# Substitutions in a minibinder against a bacterial DUF2267 protein

The target was a bacterial DUF2267 domain-containing protein. Its binding site was mostly helical, with aromatic and aliphatic side chains interspersed with polar ones, and extended onto several loops.

Target sequence: MPVPVEYQRASDDFYRYLIDARDTAGLWSTHVTYTMTQGVFQTFRRRLSTEDAIAFANVLPICLKALFVTDWNTNEPQKPFETREEMTKEVKSLRREHNFSTETAIRDVATVLRRYVDEEAFDRVLAQLPDGAFDFWEV

Starting sequence of the 68-residue minibinder: NDEELTEDQKKMKAYIDYLLEKYGEKYEIFKEAEANGEDNLDFTEEEMHGAPVLYLLVNLFIFQRKHQ

A model of the two together, with the target as the first chain:
């Protein structure tokens, strides 16, 4: 069966993202970088309503959108945006014994993710989200 | 119409089926490790294209069906 081109490209873009983020963060593997990205996504997602989080996820490339919605308990209480230092501790809490996210994890993921999205659409959705959302992704 | 797939979902399912045929054994290992919180996944960079992508797309497909 022929492989749908858009999904084949999505797989390739996900790998390119992971390599780019690994190199930017100074990490040694794409597997560790996967966990860092997931931690950043879960930390951000926790500050949004389900509706707002879906609106954000819809501007992501398909595989990153999939990572954003993975393992999502939509019944968890919403948290306020906090300092980047406080939220970085939360990023590092995901699978703590095997999470090697750096102190610059949010900045590094934001830097790389912006290379893989339509940046106008990305900034537009962030401007519609609660205070702190836009600043979360500022580089 | 929860039973009817969109055109995009049909394409996603086709790609999932392709990946299942190619990476199904490694997918089951990845899925089990994720469920158990196991931390020693021996993935090469080449394997990151297959099993994790399959895992992610299955989760997205299920998520979309629930929230459609």
């Amino acid at each position: 069966m022929p492989v749908p081109v858009e999904y084949q490209r999505a797989s390739d873009d996900f790998y390119r993202y992971l390599i780019d983020a690994r190199d930017t963060a100074g990490l040694w593997s794409t597997h560790v970088t996967y966990t860092m990205t997931q931690g950043v996504f879960q930390t951000f997602r926790r500050r949004l309503s389900t509706e707002d989080a879906i609106a954000f996820a819809n501007v992501l490339p398909i595989c990153l959108k999939a990572l954003f919605v993975t393992d999502w308990n939509t019944n968890e209480p919403q948290k306020p945006f906090e300092t980047r230092e406080e939220m970085t501790k939360e990023v590092k809490s995901l699978r703590r014994e095997h999470n090697f996210s750096t102190e610059t994890a949010i900045r590094d993921v934001a830097t790389v993710l912006r290379r893989y999205v339509d940046e106008e659409a990305f900034d537009r959705v962030l401007a519609q989200l609660p205070d702190g959302a836009f600043d979360f992704w500022e580089v | 119409n929860d039973e009817e797939l969109t055109e995009d979902q049909k394409k996603m399912k086709a790609y999932i089926d392709y990946l299942l045929e190619k990476y199904g054994e490694k997918y089951e290992i990845f899925k089990e490790a994720e469920a158990n919180g196991e931390d020693n996944l021996d993935f090469t960079e080449e394997e990151m294209h297959g099993a994790p992508v399959l895992y992610l797309l299955v989760n997205l497909f299920i998520f979309q069906r629930k929230h459609q």

All structures and binding effects described here were computed, and confirming them would take experiments. Each variant was compared with the parent sequence, the best design up to that point.

## L41I

L41I was predicted to leave binding essentially unchanged, and was not kept. In the binder's loop, leucine had rested against target H31, whereas isoleucine found no lasting partner. That loop contact apparently contributed little.

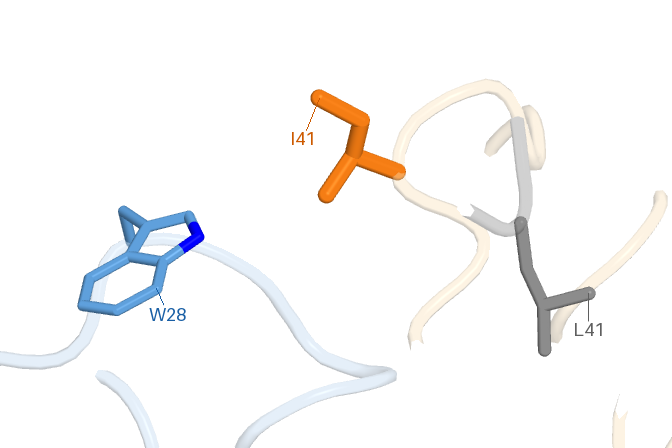
L41I near target W28, with the old binder laid onto the new pose, the old side chain in gray, the new one in orange and the target in blue. The close-ups each come from a single predicted structure, whose polar contacts are dashed; only those that persist from model to model count as bonds in the text.

## L60V

With L60V, predicted affinity fell, so leucine stayed. From binder helix 2 it had packed against target K65 and A66, while valine met I62 and A66. The shorter side chain may have filled this spot less well, and valine is also less favorable in a helix.

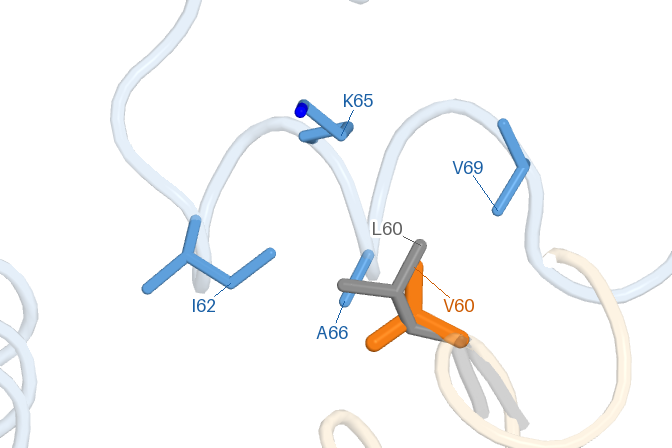
L60V beside target I62, K65, A66 and V69.

## M48W

M48W was predicted to boost binding, and this variant became the parent sequence. Methionine in helix 2 had touched target L18; tryptophan lay against target H31 instead, where its broad ring plausibly offered a better packing surface. Elsewhere, binder A14 reached target P4, and binder H49 took over hydrogen bonding to target S11 from binder Y15, which now packed against that serine. These shifts may have shared in the gain.

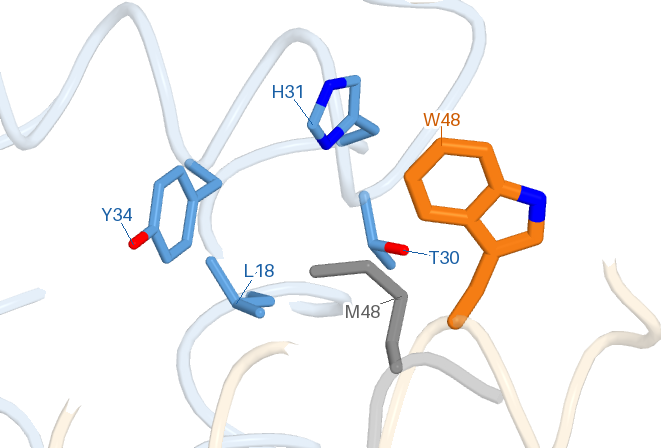
M48W among target L18, T30, H31 and Y34.

## Y55T

Y55T lowered predicted affinity and was discarded. The tyrosine on helix 2 had leaned on target T70, but threonine kept no consistent contact, probably because it was too short to span the gap.

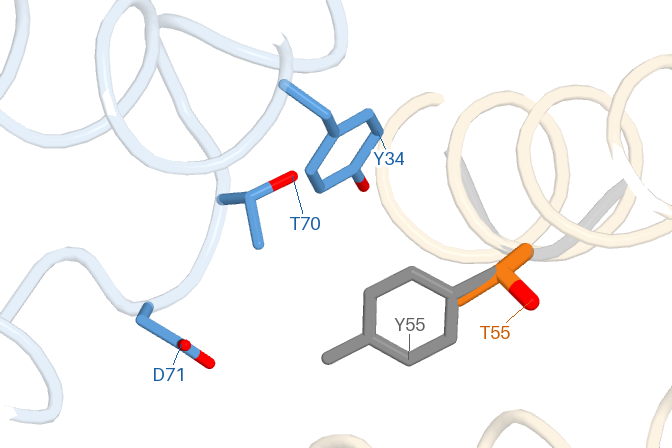
Y55T with target Y34, T70 and D71.

## F30L

F30L was predicted to diminish binding, so the parent sequence kept phenylalanine. Its ring, on binder helix 1, had packed against target H31 and Y34, and leucine held on to neither. These two target rings seemed to favor a larger, flat partner over a merely hydrophobic one.

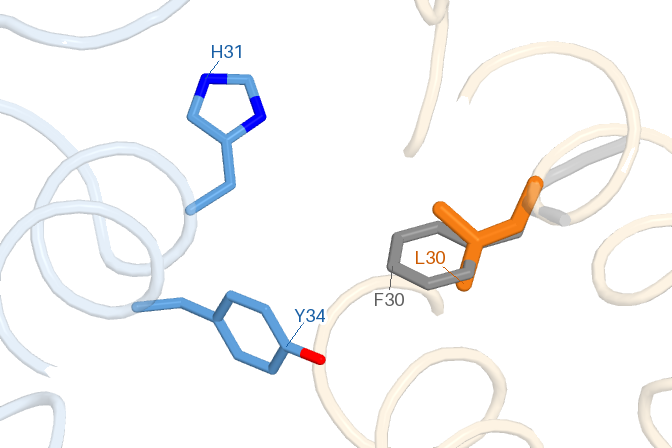
F30L next to target H31 and Y34.

## H49L

After H49L, predicted affinity was about level, and the substitution was not adopted. Histidine in helix 2 had hydrogen-bonded to the backbone and side chain of target S11 and packed against target Y15. Leucine kept only the packing. Binder Y15 regained its hydrogen bond to target S11, which may have offset the loss.

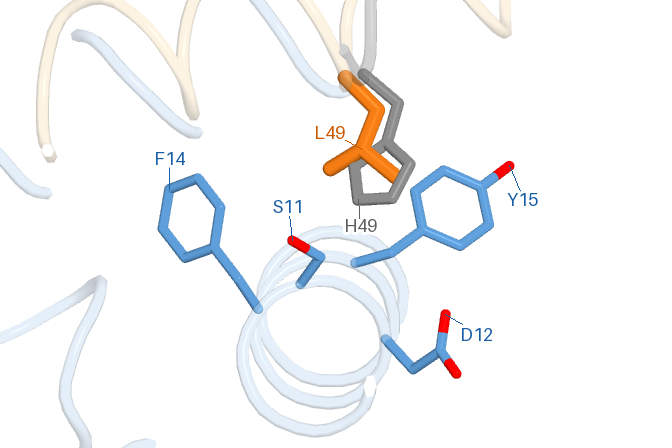
H49L with target S11, D12, F14 and Y15.

## E45A

E45A reduced predicted binding and was dropped. The helix 2 glutamate had formed a hydrogen bond with target Y15, against which alanine could only pack. Losing that bond was a plausible cause, though other contacts moved too: binder H49 lost its hydrogen bond to target S11, while binder E34 gained one to target H31.

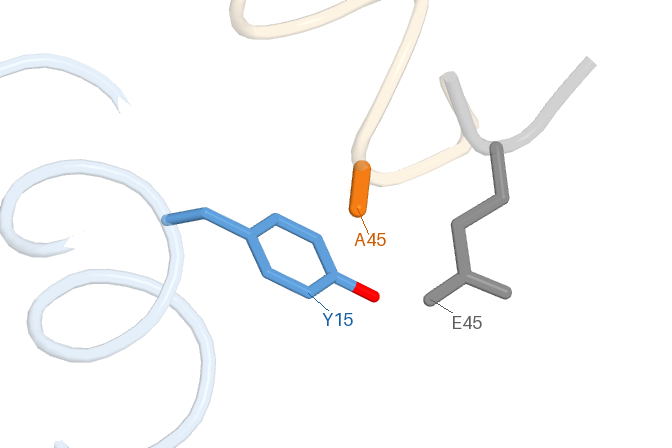
E45A beside target Y15, with the old binder superimposed on the new pose.

## Y15S

For binder Y15S, predicted affinity fell, and tyrosine was retained. From helix 1, it had covered target V3, P4, Y7, Q8 and S11, whereas serine only grazed P4 and Y7. Binder D8 also lost its hydrogen bond to target Y7, and binder K11 its packing against target P4 and E6. The large ring therefore seemed to help seat its neighbors.

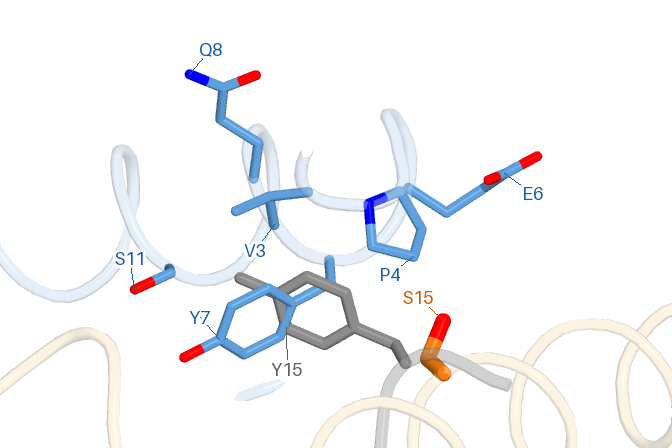
Y15S facing target V3, P4, E6, Y7, Q8 and S11.

## N59D

N59D was predicted to diminish binding sharply and was not carried forward. Asparagine in helix 2 had just brushed target T70, and aspartate made similarly faint contact with V69, T70 and D71. Binder Y55 also stopped packing against target T70. These modest changes did not explain so large an effect, although the new negative charge may have been repelled by target D71.

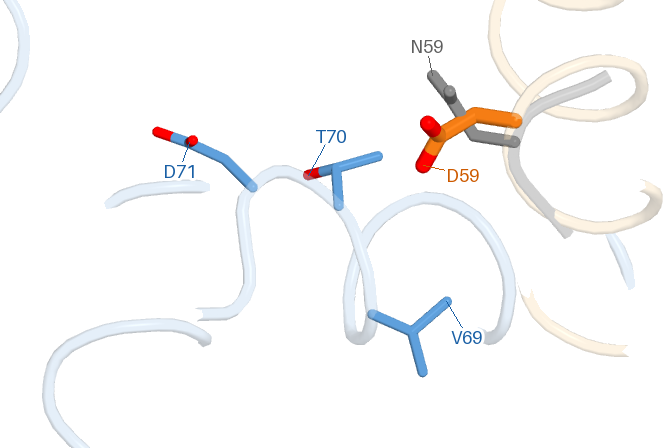
N59D near target V69, T70 and D71.

## A14L

A14L made no appreciable difference to predicted affinity, so alanine remained. Both side chains packed against target P4 from helix 1. Leucine's extra bulk was accommodated but found no additional partner.

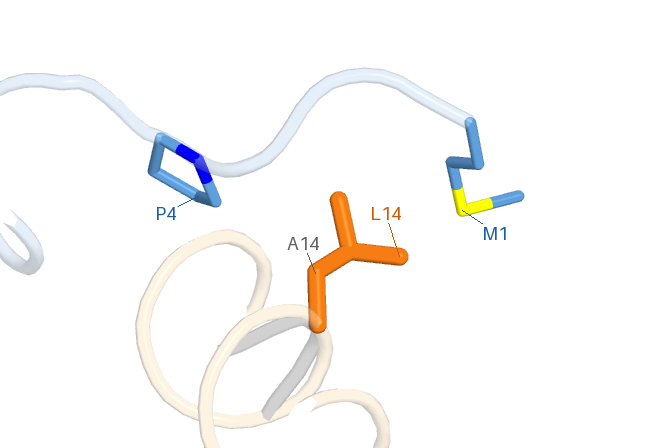
A14L with target M1 and P4.

## Y15N

Binder Y15N brought a steep fall in predicted affinity and was rejected. Of the target patch that the helix 1 tyrosine had covered, asparagine retained only P4. Binder D8 and K11 lost their contacts with target Y7, although binder L19 now reached it. As with serine, a smaller polar group appeared unable to replace the aromatic surface.

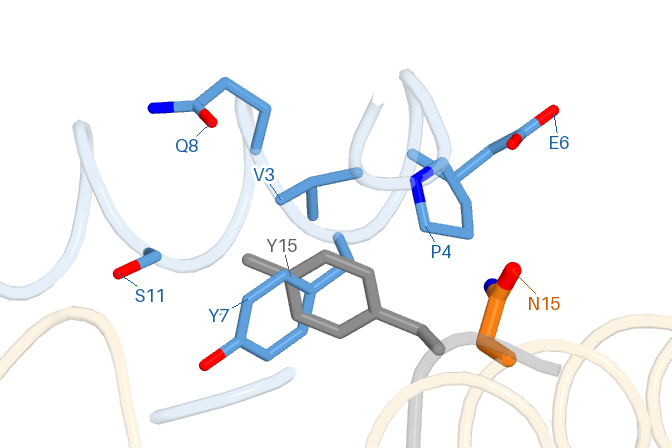
Y15N opposite target V3, P4, E6, Y7, Q8 and S11.

## L57A

L57A was predicted to weaken binding greatly, leaving the parent sequence as it was. Leucine had reached from helix 2 to target Y7, while alanine made no stable contact. Binder D8 also lost its hydrogen bond to target Y7, and binder Y15 its packing against target Q8 and S11. This suggested that the leucine supported a cluster in which both binder helices gathered around target Y7.

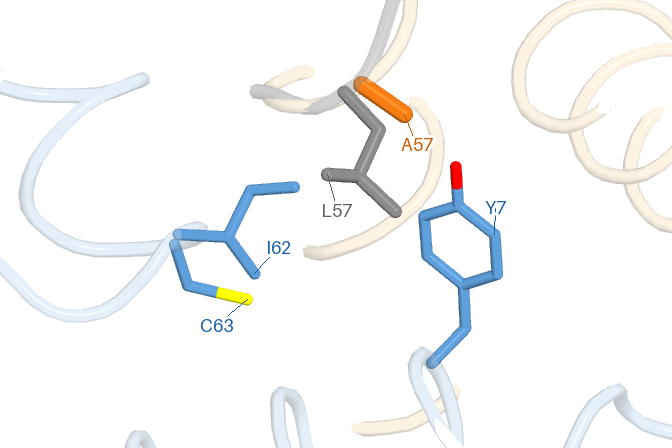
L57A with target Y7, I62 and C63.

## L56I

With L56I, predicted affinity rose, and the substitution joined M48W in the parent sequence. Leucine in helix 2 had sat among target F14, Y34, A66 and L67. Isoleucine kept those partners and added target C63, so its different branching may have fitted this hydrophobic pocket more closely. Nearby, binder Y55 gained a hydrogen bond to target D71, and binder H49 and L60 gained packing against target F14 and V69, respectively.

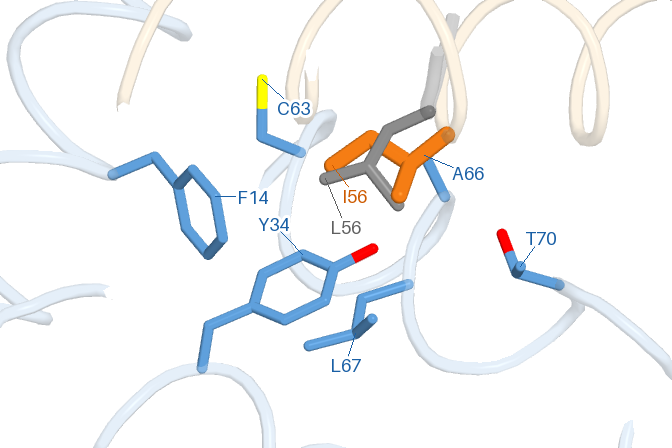
L56I among target F14, Y34, C63, A66, L67 and T70.

## Y55T, revisited

Y55T, now made in the new parent sequence, was predicted to diminish binding severely and was again set aside. Here the helix 2 tyrosine had packed against target T70 and D71 and hydrogen-bonded to D71; threonine sustained none of this. The penalty was larger than before, perhaps because the tyrosine now had more interactions to lose.

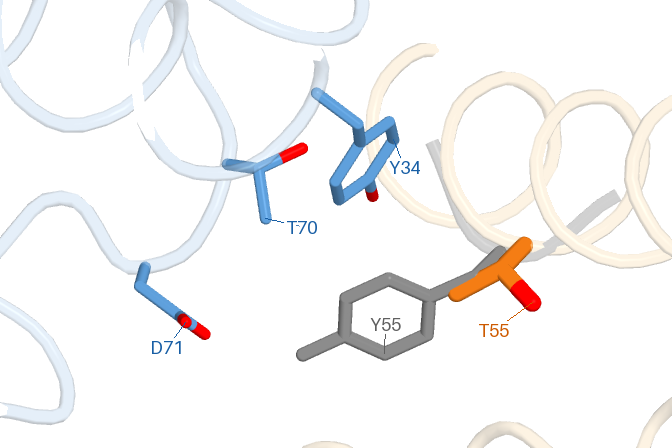
Y55T beside target Y34, T70 and D71.

## Y15G

Binder Y15G cut predicted affinity heavily and was not kept. Glycine only skimmed target V3 and Y7 in the patch that tyrosine had covered. The hydrogen bond from binder D8 to target Y7 disappeared, as did the salt bridge from binder K11 to target E6. Loss of the ring was again the likely cause, and glycine may also have destabilized helix 1.

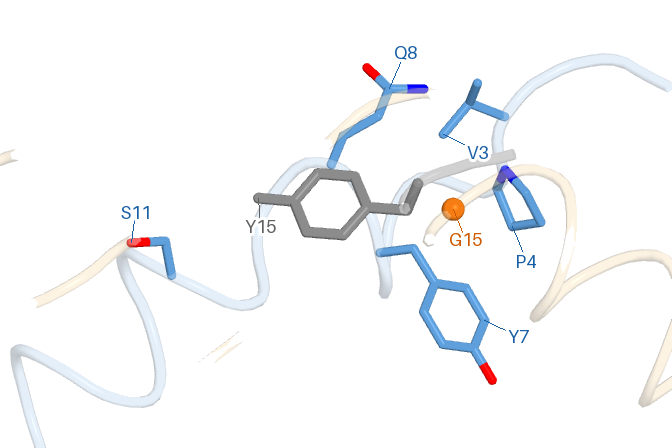
Y15G with target V3, P4, Y7, Q8 and S11.

## V53Y

With V53Y, predicted affinity dropped a long way, so valine stayed. It had packed against target F14 from helix 2. Tyrosine touched both F14 and S11 of the target, but binder H49 lost its hydrogen bonds to S11 as binder Y15 gained one. A similar exchange had been tolerated in H49L, so crowding by the bulky ring seemed a likelier cause than the lost bonds alone.

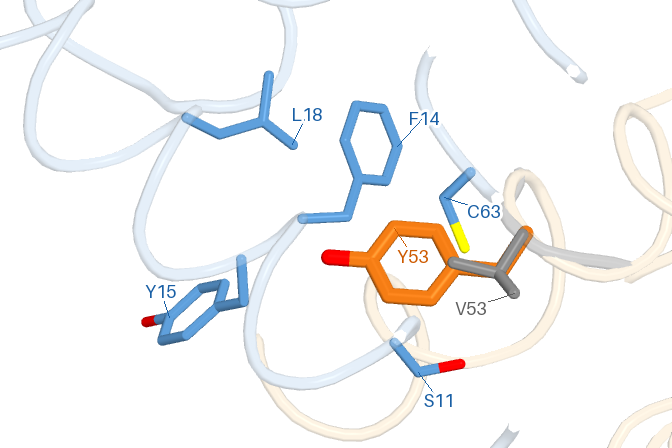
V53Y near target S11, F14, Y15, L18 and C63.

## M48W+L56I

The best design overall carried M48W+L56I and was predicted to bind far better than the starting sequence, with a confidently modelled interface.

Final sequence: NDEELTEDQKKMKAYIDYLLEKYGEKYEIFKEAEANGEDNLDFTEEEWHGAPVLYILVNLFIFQRKHQ

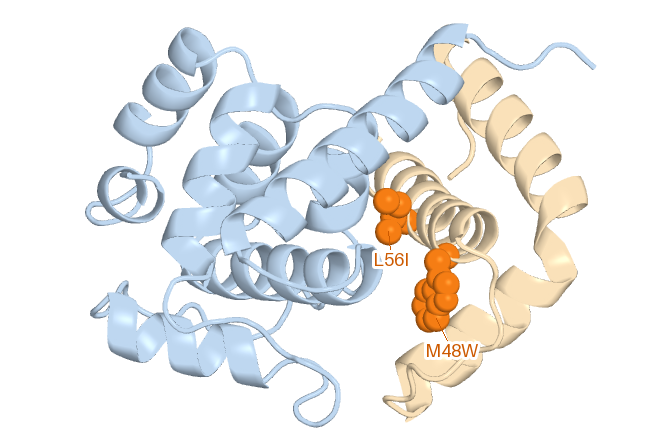
The whole final complex, with the target in pale blue, the binder in pale orange and the side chains changed by M48W+L56I as orange spheres.

## What the predictions favored

Around target Y7, the predictions favored a large aromatic side chain at binder position 15 and leucine at 57, accompanied by polar contacts from binder D8 and K11. At target H31 and Y34, they preferred the binder rings F30 and W48 to the non-aromatic alternatives tried. Along helix 2, shape appeared to matter as well as hydrophobicity: isoleucine was preferred at 56 in the pocket bounded by target F14 and L67, compact valine at 53, and leucine at 60.

Facing target T70 and D71, the favored binder residues were tyrosine at 55, for its reach and hydrogen bonding, and neutral asparagine at 59. Glutamate at binder position 45 supplied a hydrogen-bond partner for target Y15. Binder positions 14, 41 and 49 each tolerated the one substitution tried, without gain.

The predictions argued most strongly against shrinking binder Y15, Y55 or L57, putting a bulky ring at position 53, or placing a negative charge at position 59 beside target D71.